The starting design is a nanobody that lies against an acidic helix and a neighbouring strand and loop of nucleoid-associated protein CFH44_00149, from Pseudomonadota.

Target sequence: MVGMGDMMGMMKKAKQMQKDMEKMQKDLEKVEMSSTIADMVTVTVSGKGDMKALKIEDSAMADKETLEDMILAAFNDAKDKANAHTEAEMKKITGGINIPGF

Starting nanobody: EVQLVESGGGQVETGGSLRLSCQASGSISSLKFAAWFRQRPGKEREFVATIIVRVGRTTYGSSVKGRFTISRDNAKSTVYLQMNSLKPEDTAVYYCYAFFPDGDSWGQGTQVTVSS

Structure prediction before any mutation:
């Protein structure tokens, strides 16, 4: 049976974890991840995955379909980086424990 | 860092075929994007073919569509470019490009020369 001091300690950790998650969610808009394909296309996304910027070099403009592929690849990679960042930050807050409702 | 080495270039007559190979120094199982580029004499580097691994899509520059095929073989850690019905305007240095989660790599290029 858990003692009163142990119960209060667990409740304090849970409250701190909630505050850390709230701060992380607010900070995600300020995190930026970028990917560059072939020195021709750069996509930047936020930590929430919003596309913040797309830069296309003139050398990439010669063929529409291959440009589209570079944009897709760059965006998907930038999203992967943002997702990996969020997952890593969540693990720091939860210690790797799955928390129901989060 | 993954290193890429192209091979299979050389001289061929108009209408001929070549297969270029781009061998990686390590596994390509994590490959996200691969492409072949070429630089024709006096021209800027241009796309030839692309593969987006996540969606399994291949795409070709308009000048090579229907004649060239990009593929890969994870067991051999190799990306290929099959070039058929070659024309003198295909004469170029061909470069392999590969993009992995940890970064990208370029090959050093292989010369393809198509004679009239």
């Amino acid at each position: 049976m858990v003692g009163m001091g142990d119960m209060m300690g667990m409740m304090k950790k849970a409250k701190q974890m909630q505050k850390d998650m709230e701060k992380m969610q607010k900070d995600l808009e300020k995190v930026e991840m970028s990917s560059t394909i072939a020195d021709m296309v750069t996509v930047t996304v936020s930590g929430k995955g919003d596309m913040k910027a797309l830069k296309i070099e003139d050398s990439a403009m010669a063929d529409k379909e291959t440009l589209e592929d570079m944009i897709l690849a760059a965006f998907n990679d930038a999203k992967d980086k943002a997702n990996a960042h969020t997952e890593a930050e969540m693990k720091k807050i939860t210690g790797g424990i799955n928390i129901p409702g989060f | 860092e993954v290193q890429l080495v192209e091979s299979g270039g050389g001289q061929v007559e108009t209408g001929g075929s070549l297969r270029l190979s781009c061998q990686a120094s390590g596994s390509i199982s994590s490959l996200k994007f691969a492409a072949w580029f070429r630089q024709r004499p006096g021209k800027e580097r241009e796309f030839v073919a692309t593969i987006i691994v996540r969606v399994g899509r291949t795409t070709y520059g308009s000048s090579v569509k229907g004649r060239f095929t990009i593929s890969r073989d994870n067991a051999k850690s190799t990306v290929y470019l099959q070039m058929n019905s070659l024309k003198p305007e295909d004469t170029a240095v061909y470069y392999c490009y590969a993009f992995f989660p940890d970064g990208d790599s370029w090959g050093q290029g292989t010369q393809v020369t198509v004679s009239s």

Numbering is sequential along each chain and follows no antibody scheme. All structures and outcomes here are predictions from a model, and real binding may differ.

The binder's K32, R54 and R57 form salt bridges along the target helix, which carries D69, D77 and D80. Binder F33, F37, F47, Y97, F99 and W106 cover a mostly nonpolar patch made of target I37, A38, M40, M70 and A73. Each mutant is made from and compared with the baseline, the best design so far.

F99H, in CDR3, is predicted to be beneficial and becomes the baseline. Histidine keeps the phenylalanine's packing against target I37 and D77 and adds a hydrogen bond to D77. A polar ring probably suits this border between nonpolar and acidic surface.

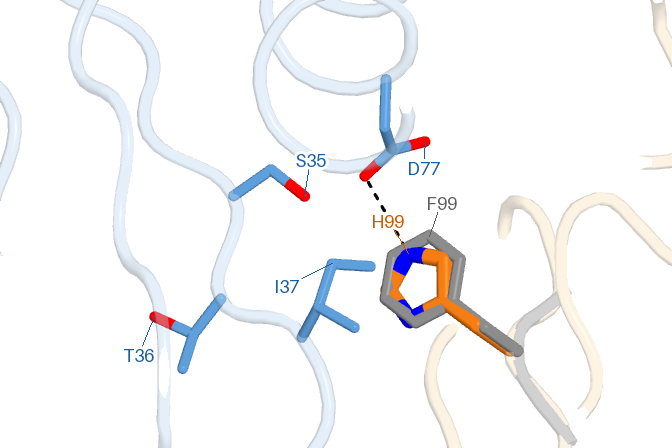
F99H beside target S35, T36, I37 and D77, with the old side chain gray, the new one orange and target residues blue. Only one of the repeated predictions is pictured each time, with dashes for its possible hydrogen bonds; the description keeps to bonds found in a majority of the models.

T59N/P101S scores above the baseline, and both edits are kept. In CDR2, N59 still touches target E65 and hydrogen bonds to D69 but leaves T66. Neither residue at binder position 101 makes steady contact. Binder R57 gains packing on target L72 while other contacts disappear, so the cause of the gain is unclear.

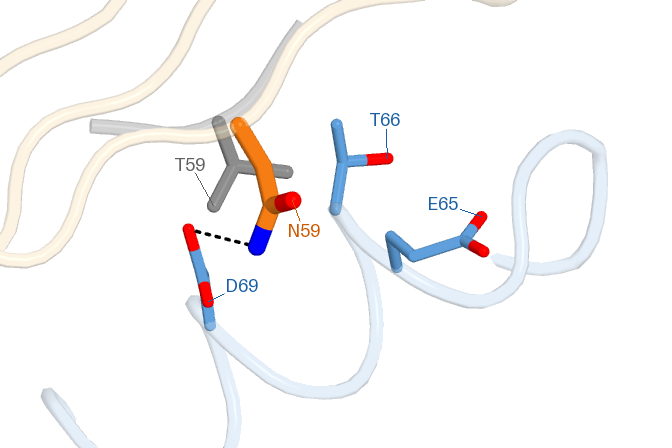
T59N beside target E65, T66 and D69.

F33R, in CDR1, is predicted to be strongly deleterious and is dropped. The phenylalanine rests on target I37, D69, M70 and A73, whereas the mutant cannot be placed reliably. Despite the nearby acids, this largely nonpolar spot seems a poor place to bury a charge.

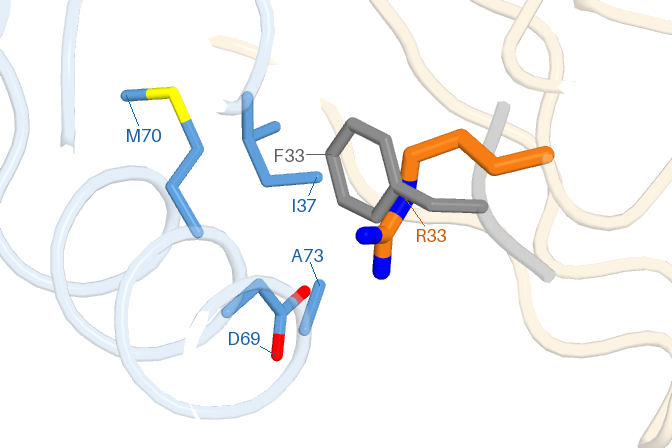
F33R among target I37, D69, M70 and A73.

N59T/H99F restores two starting residues and scores below the baseline, which stands. T59 retains the hydrogen bond to target D69, but F99 cannot form the one to D77, and some packing on the helix is lost elsewhere. This agrees with the earlier preference for H99, though position 59 may contribute.

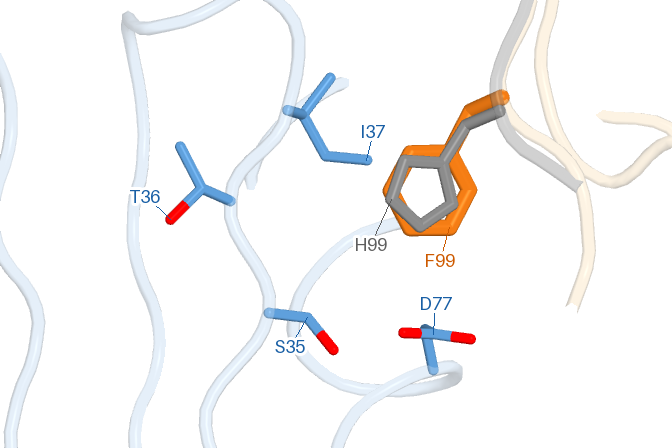
H99F beside target S35, T36, I37 and D77.

With R57Y/N59D, predicted affinity is far lower, and the pair is discarded. No dependable binding mode emerges. In the baseline, R57 pairs with target E68 and D69, and N59 lies against E65 and D69. Removing a positive charge while adding a negative one plausibly sets up repulsion there.

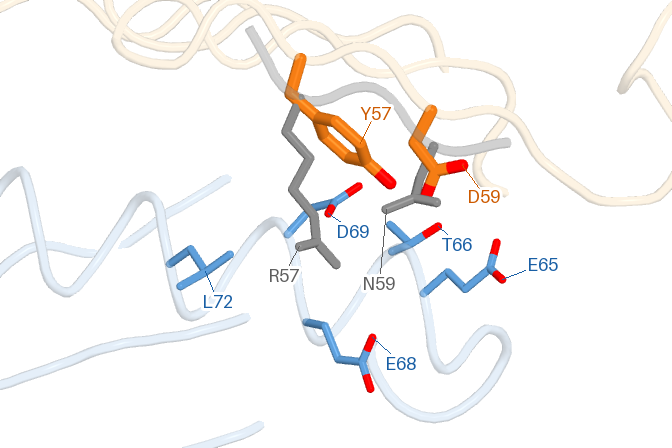
R57Y/N59D near target E65, E68, D69 and L72.

R57S/H99A scores far below the baseline and is not kept. The complex is too uncertain to show new contacts. The short side chains presumably give up both R57's salt bridges to target E68 and D69 and H99's hold on I37 and D77, and the two costs cannot be separated.

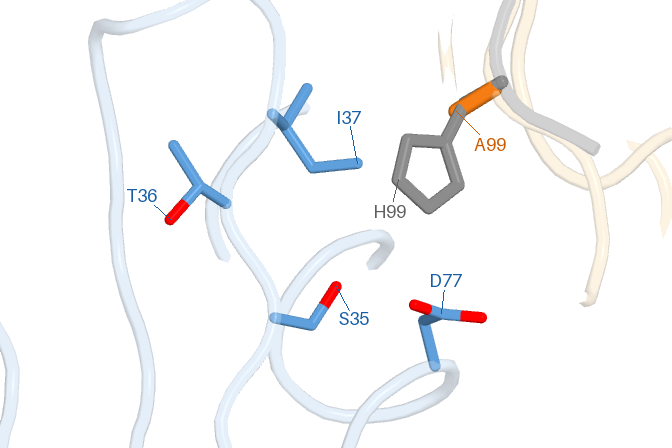
H99A beside target S35, T36, I37 and D77.

F33N/I52T is predicted to be strongly deleterious, leaving the baseline in place. N33 only grazes target I37 and A73, where the phenylalanine packs well. T52 hardly reaches target D69 and lacks the isoleucine's contact with L72, while binder T50 loses its hydrogen bond to D69. Small polar residues likely leave too much nonpolar surface uncovered.

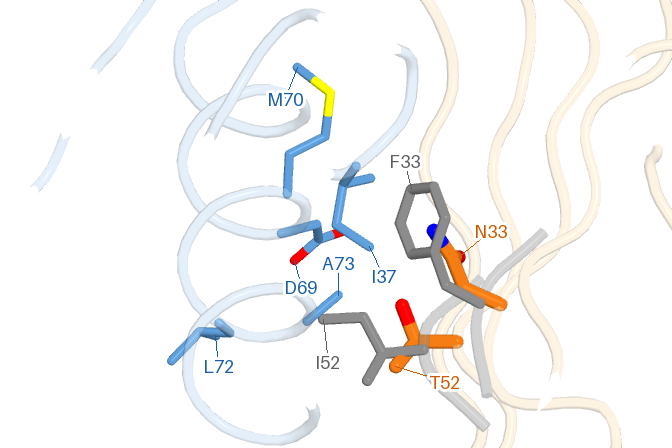
F33N/I52T among target I37, D69, M70, L72 and A73.

Predicted affinity is higher for S29G/I52V, which becomes the baseline. V52 stays on target D69 and trades L72 for A73, so a shorter nonpolar side chain may fit the helix better. Binder position 29 has no stable contact before or after, but glycine could act through the shape of CDR1.

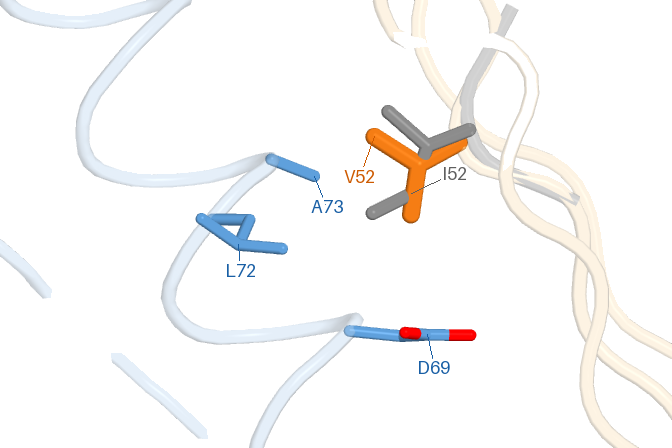
I52V beside target D69, L72 and A73.

F33V/R54Y is predicted to be neutral and is not adopted. Of the phenylalanine's target contacts, V33 keeps only I37. Y54 replaces the salt bridge to target D80 with hydrogen bonds to D77 and D80 and lies along A73, N76 and D77, while binder K32 loses its salt bridges. Gains and losses may cancel, and valine at least keeps position 33 nonpolar.

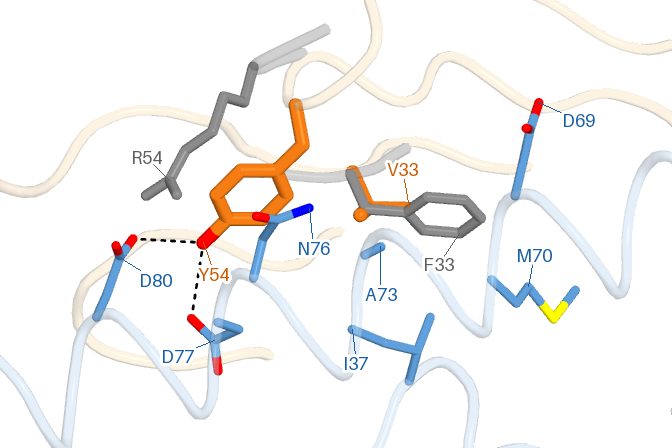
F33V/R54Y with target I37, M70, A73, N76, D77 and D80.

T50Y/R54H, both in CDR2, scores above the baseline and is carried forward. Y50 touches target T66 and hydrogen bonds to D69 as threonine does, but offers a broader surface. H54 stays on target N76 and exchanges the D80 salt bridge for packing and a hydrogen bond. New hydrogen bonds also join binder N59 to target E65 and binder H99 to target S35. The interface may be seated better overall, through either edit or both.

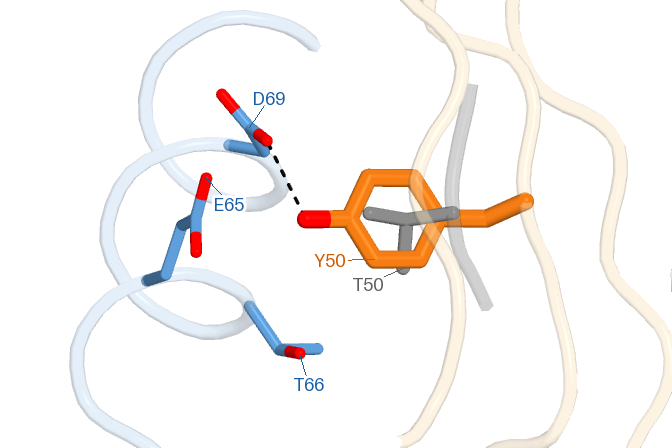
T50Y beside target E65, T66 and D69.

For Y50R/Y97I, predicted affinity is much lower, and the baseline holds. R50 makes salt bridges to target D63 and D69, but I97 loses the tyrosine's packing on target I37 and its hydrogen bond to the A38 backbone. Binder F37 and F47 also come away from target M40. The added charge pairs apparently cannot make up for a disturbed nonpolar patch.

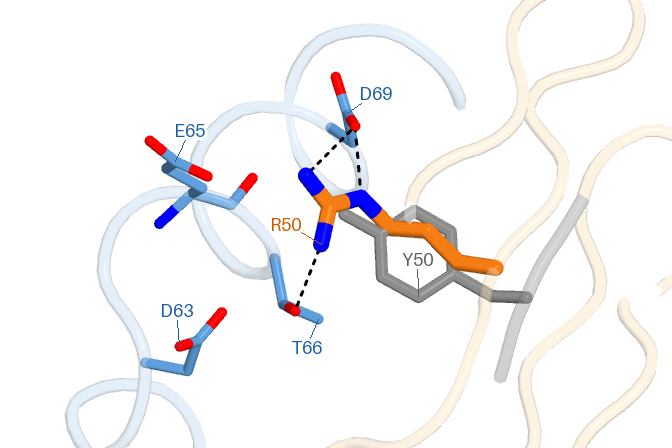
Y50R near target D63, E65, T66 and D69.

S101L, in CDR3, is predicted to be deleterious and is left out. Serine only brushes target D77 and K81, while leucine presses against D80 and K81. The extra contact probably hurts because it screens charged groups from water without offering them a polar partner.

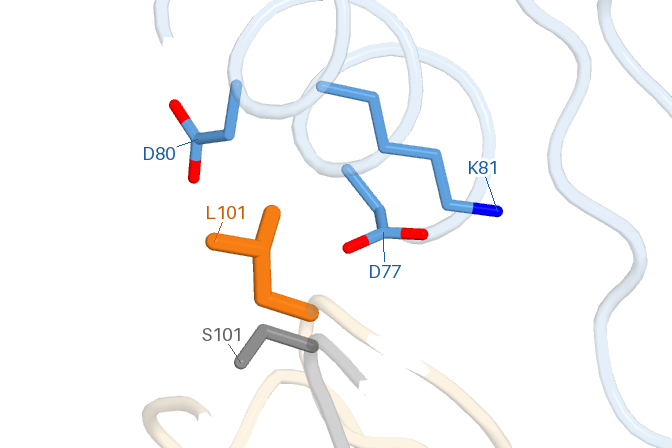
S101L beside target D77, D80 and K81.

F33N/Y97F scores far below the baseline and is dropped. N33 loses target I37 and M70 and scarcely meets A73. F97 still lies on target I37 and A38 but has no hydroxyl for the backbone hydrogen bond. Both mutants containing F33N fare badly, which points to that edit, although it is never tested alone.

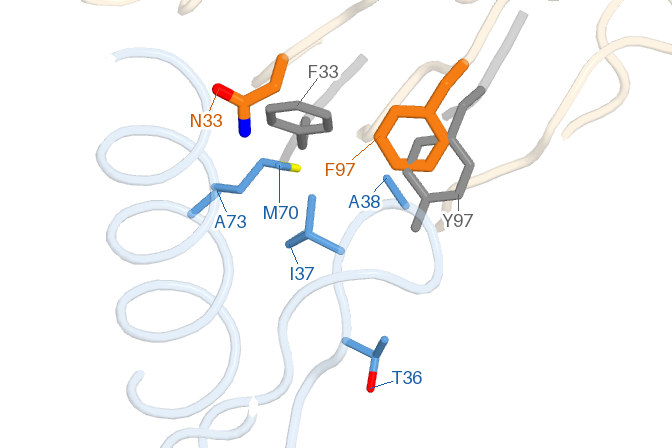
F33N/Y97F among target I37, A38, M70 and A73.

D104L lowers predicted affinity, so the aspartate stays. Either side chain makes only glancing contact with target T36, which does not explain the result. Binder H99 loses its hydrogen bond to target S35, suggesting an indirect effect on how CDR3 sits.

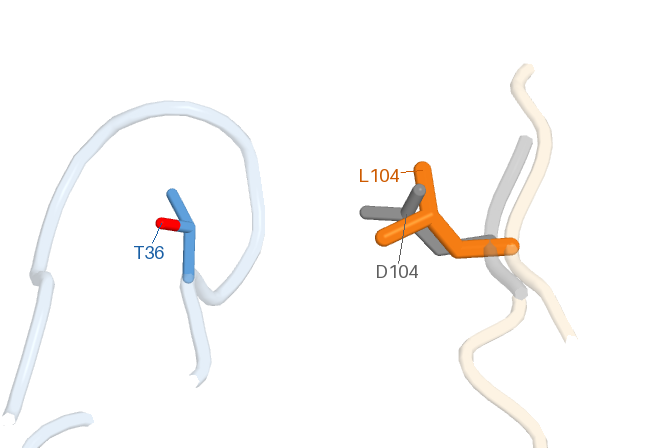
D104L beside target T36.

R57L/N59H is predicted to be deleterious and is not retained. L57 touches target D69 but cannot form the arginine's salt bridge, while H59 preserves the hydrogen bond to target E65 and adds packing. The missing charge is the likelier cause, though binder F47 also loses target M40.

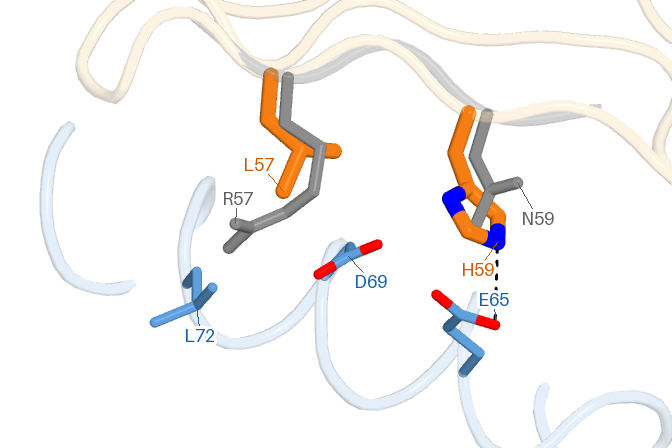
R57L/N59H near target E65, D69 and L72.

K32R/H54L scores below the baseline and is set aside. R32 forms salt bridges with target D77 and D80, where lysine bridges only to D80. L54 keeps target N76 but loses its packing and hydrogen bond with D80, and binder H99 no longer bonds to target S35. These polar losses may outweigh the added bridge.

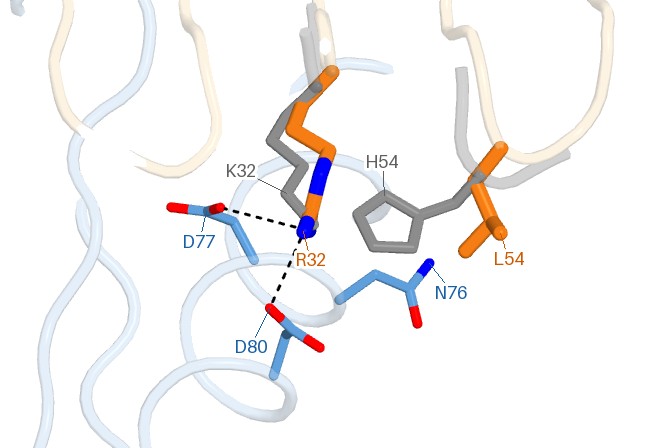
K32R/H54L beside target N76, D77 and D80.

Y50H is predicted to be neutral, and the baseline keeps tyrosine. Histidine gives up target T66 but still packs against D69 and hydrogen bonds to it. The T66 contact therefore seems dispensable as long as a ring engages D69.

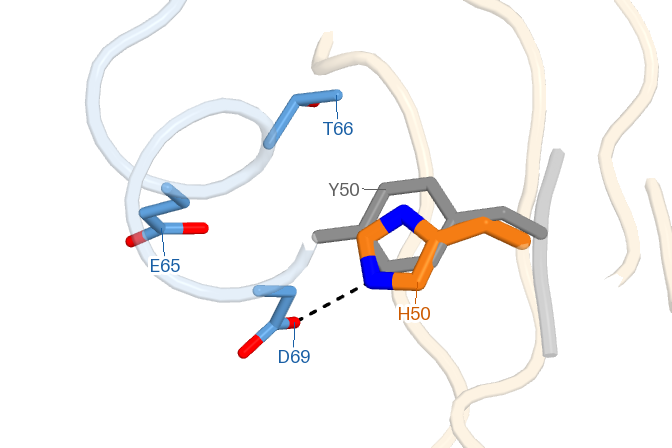
Y50H beside target E65, T66 and D69.

The best design overall is S29G/T50Y/I52V/R54H/T59N/F99H/P101S. Its predicted affinity is far higher than that of the start, and its interface is modelled with confidence.

Final nanobody: EVQLVESGGGQVETGGSLRLSCQASGSIGSLKFAAWFRQRPGKEREFVAYIVVHVGRTNYGSSVKGRFTISRDNAKSTVYLQMNSLKPEDTAVYYCYAHFSDGDSWGQGTQVTVSS

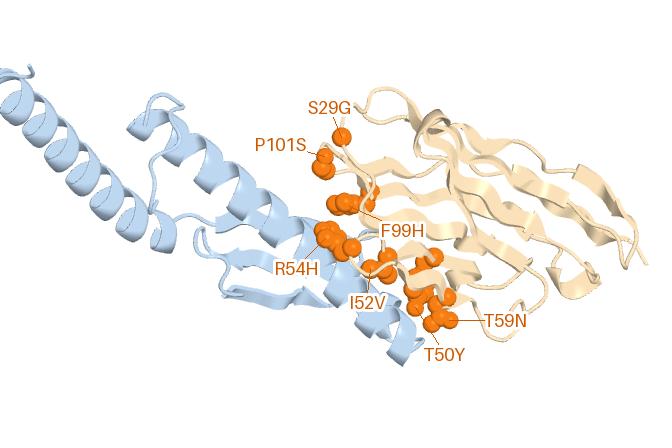
The whole final complex, with the target pale blue, the binder pale orange and side chains that differ from the start as orange spheres.

The predictions favor a binder that covers the target's nonpolar patch and meets the surrounding acids with hydrogen bond donors or positive charges. For the patch, that means phenylalanine at binder position 33 over target I37, M70 and A73, framework F37 and F47 on target M40, and Y97 and W106 on target A38, with the tyrosine bonding to its backbone. A small nonpolar residue appears to suit binder position 52.

Along the helix, the best-supported choice is binder H99, which bonds to target D77 and is beneficial on its own. The predictions also favor tyrosine or histidine at binder position 50 and arginine at 57 for target D69, a donor at 59 for target E65, and K32 with a donor ring at 54 for target D80, though most of this evidence comes from paired edits. They argue against charged or small polar residues at binder position 33 and leucine at 101 or 104. With less certainty, they also disfavor an acid at 59, leucine at 54, and giving up R57 or Y97.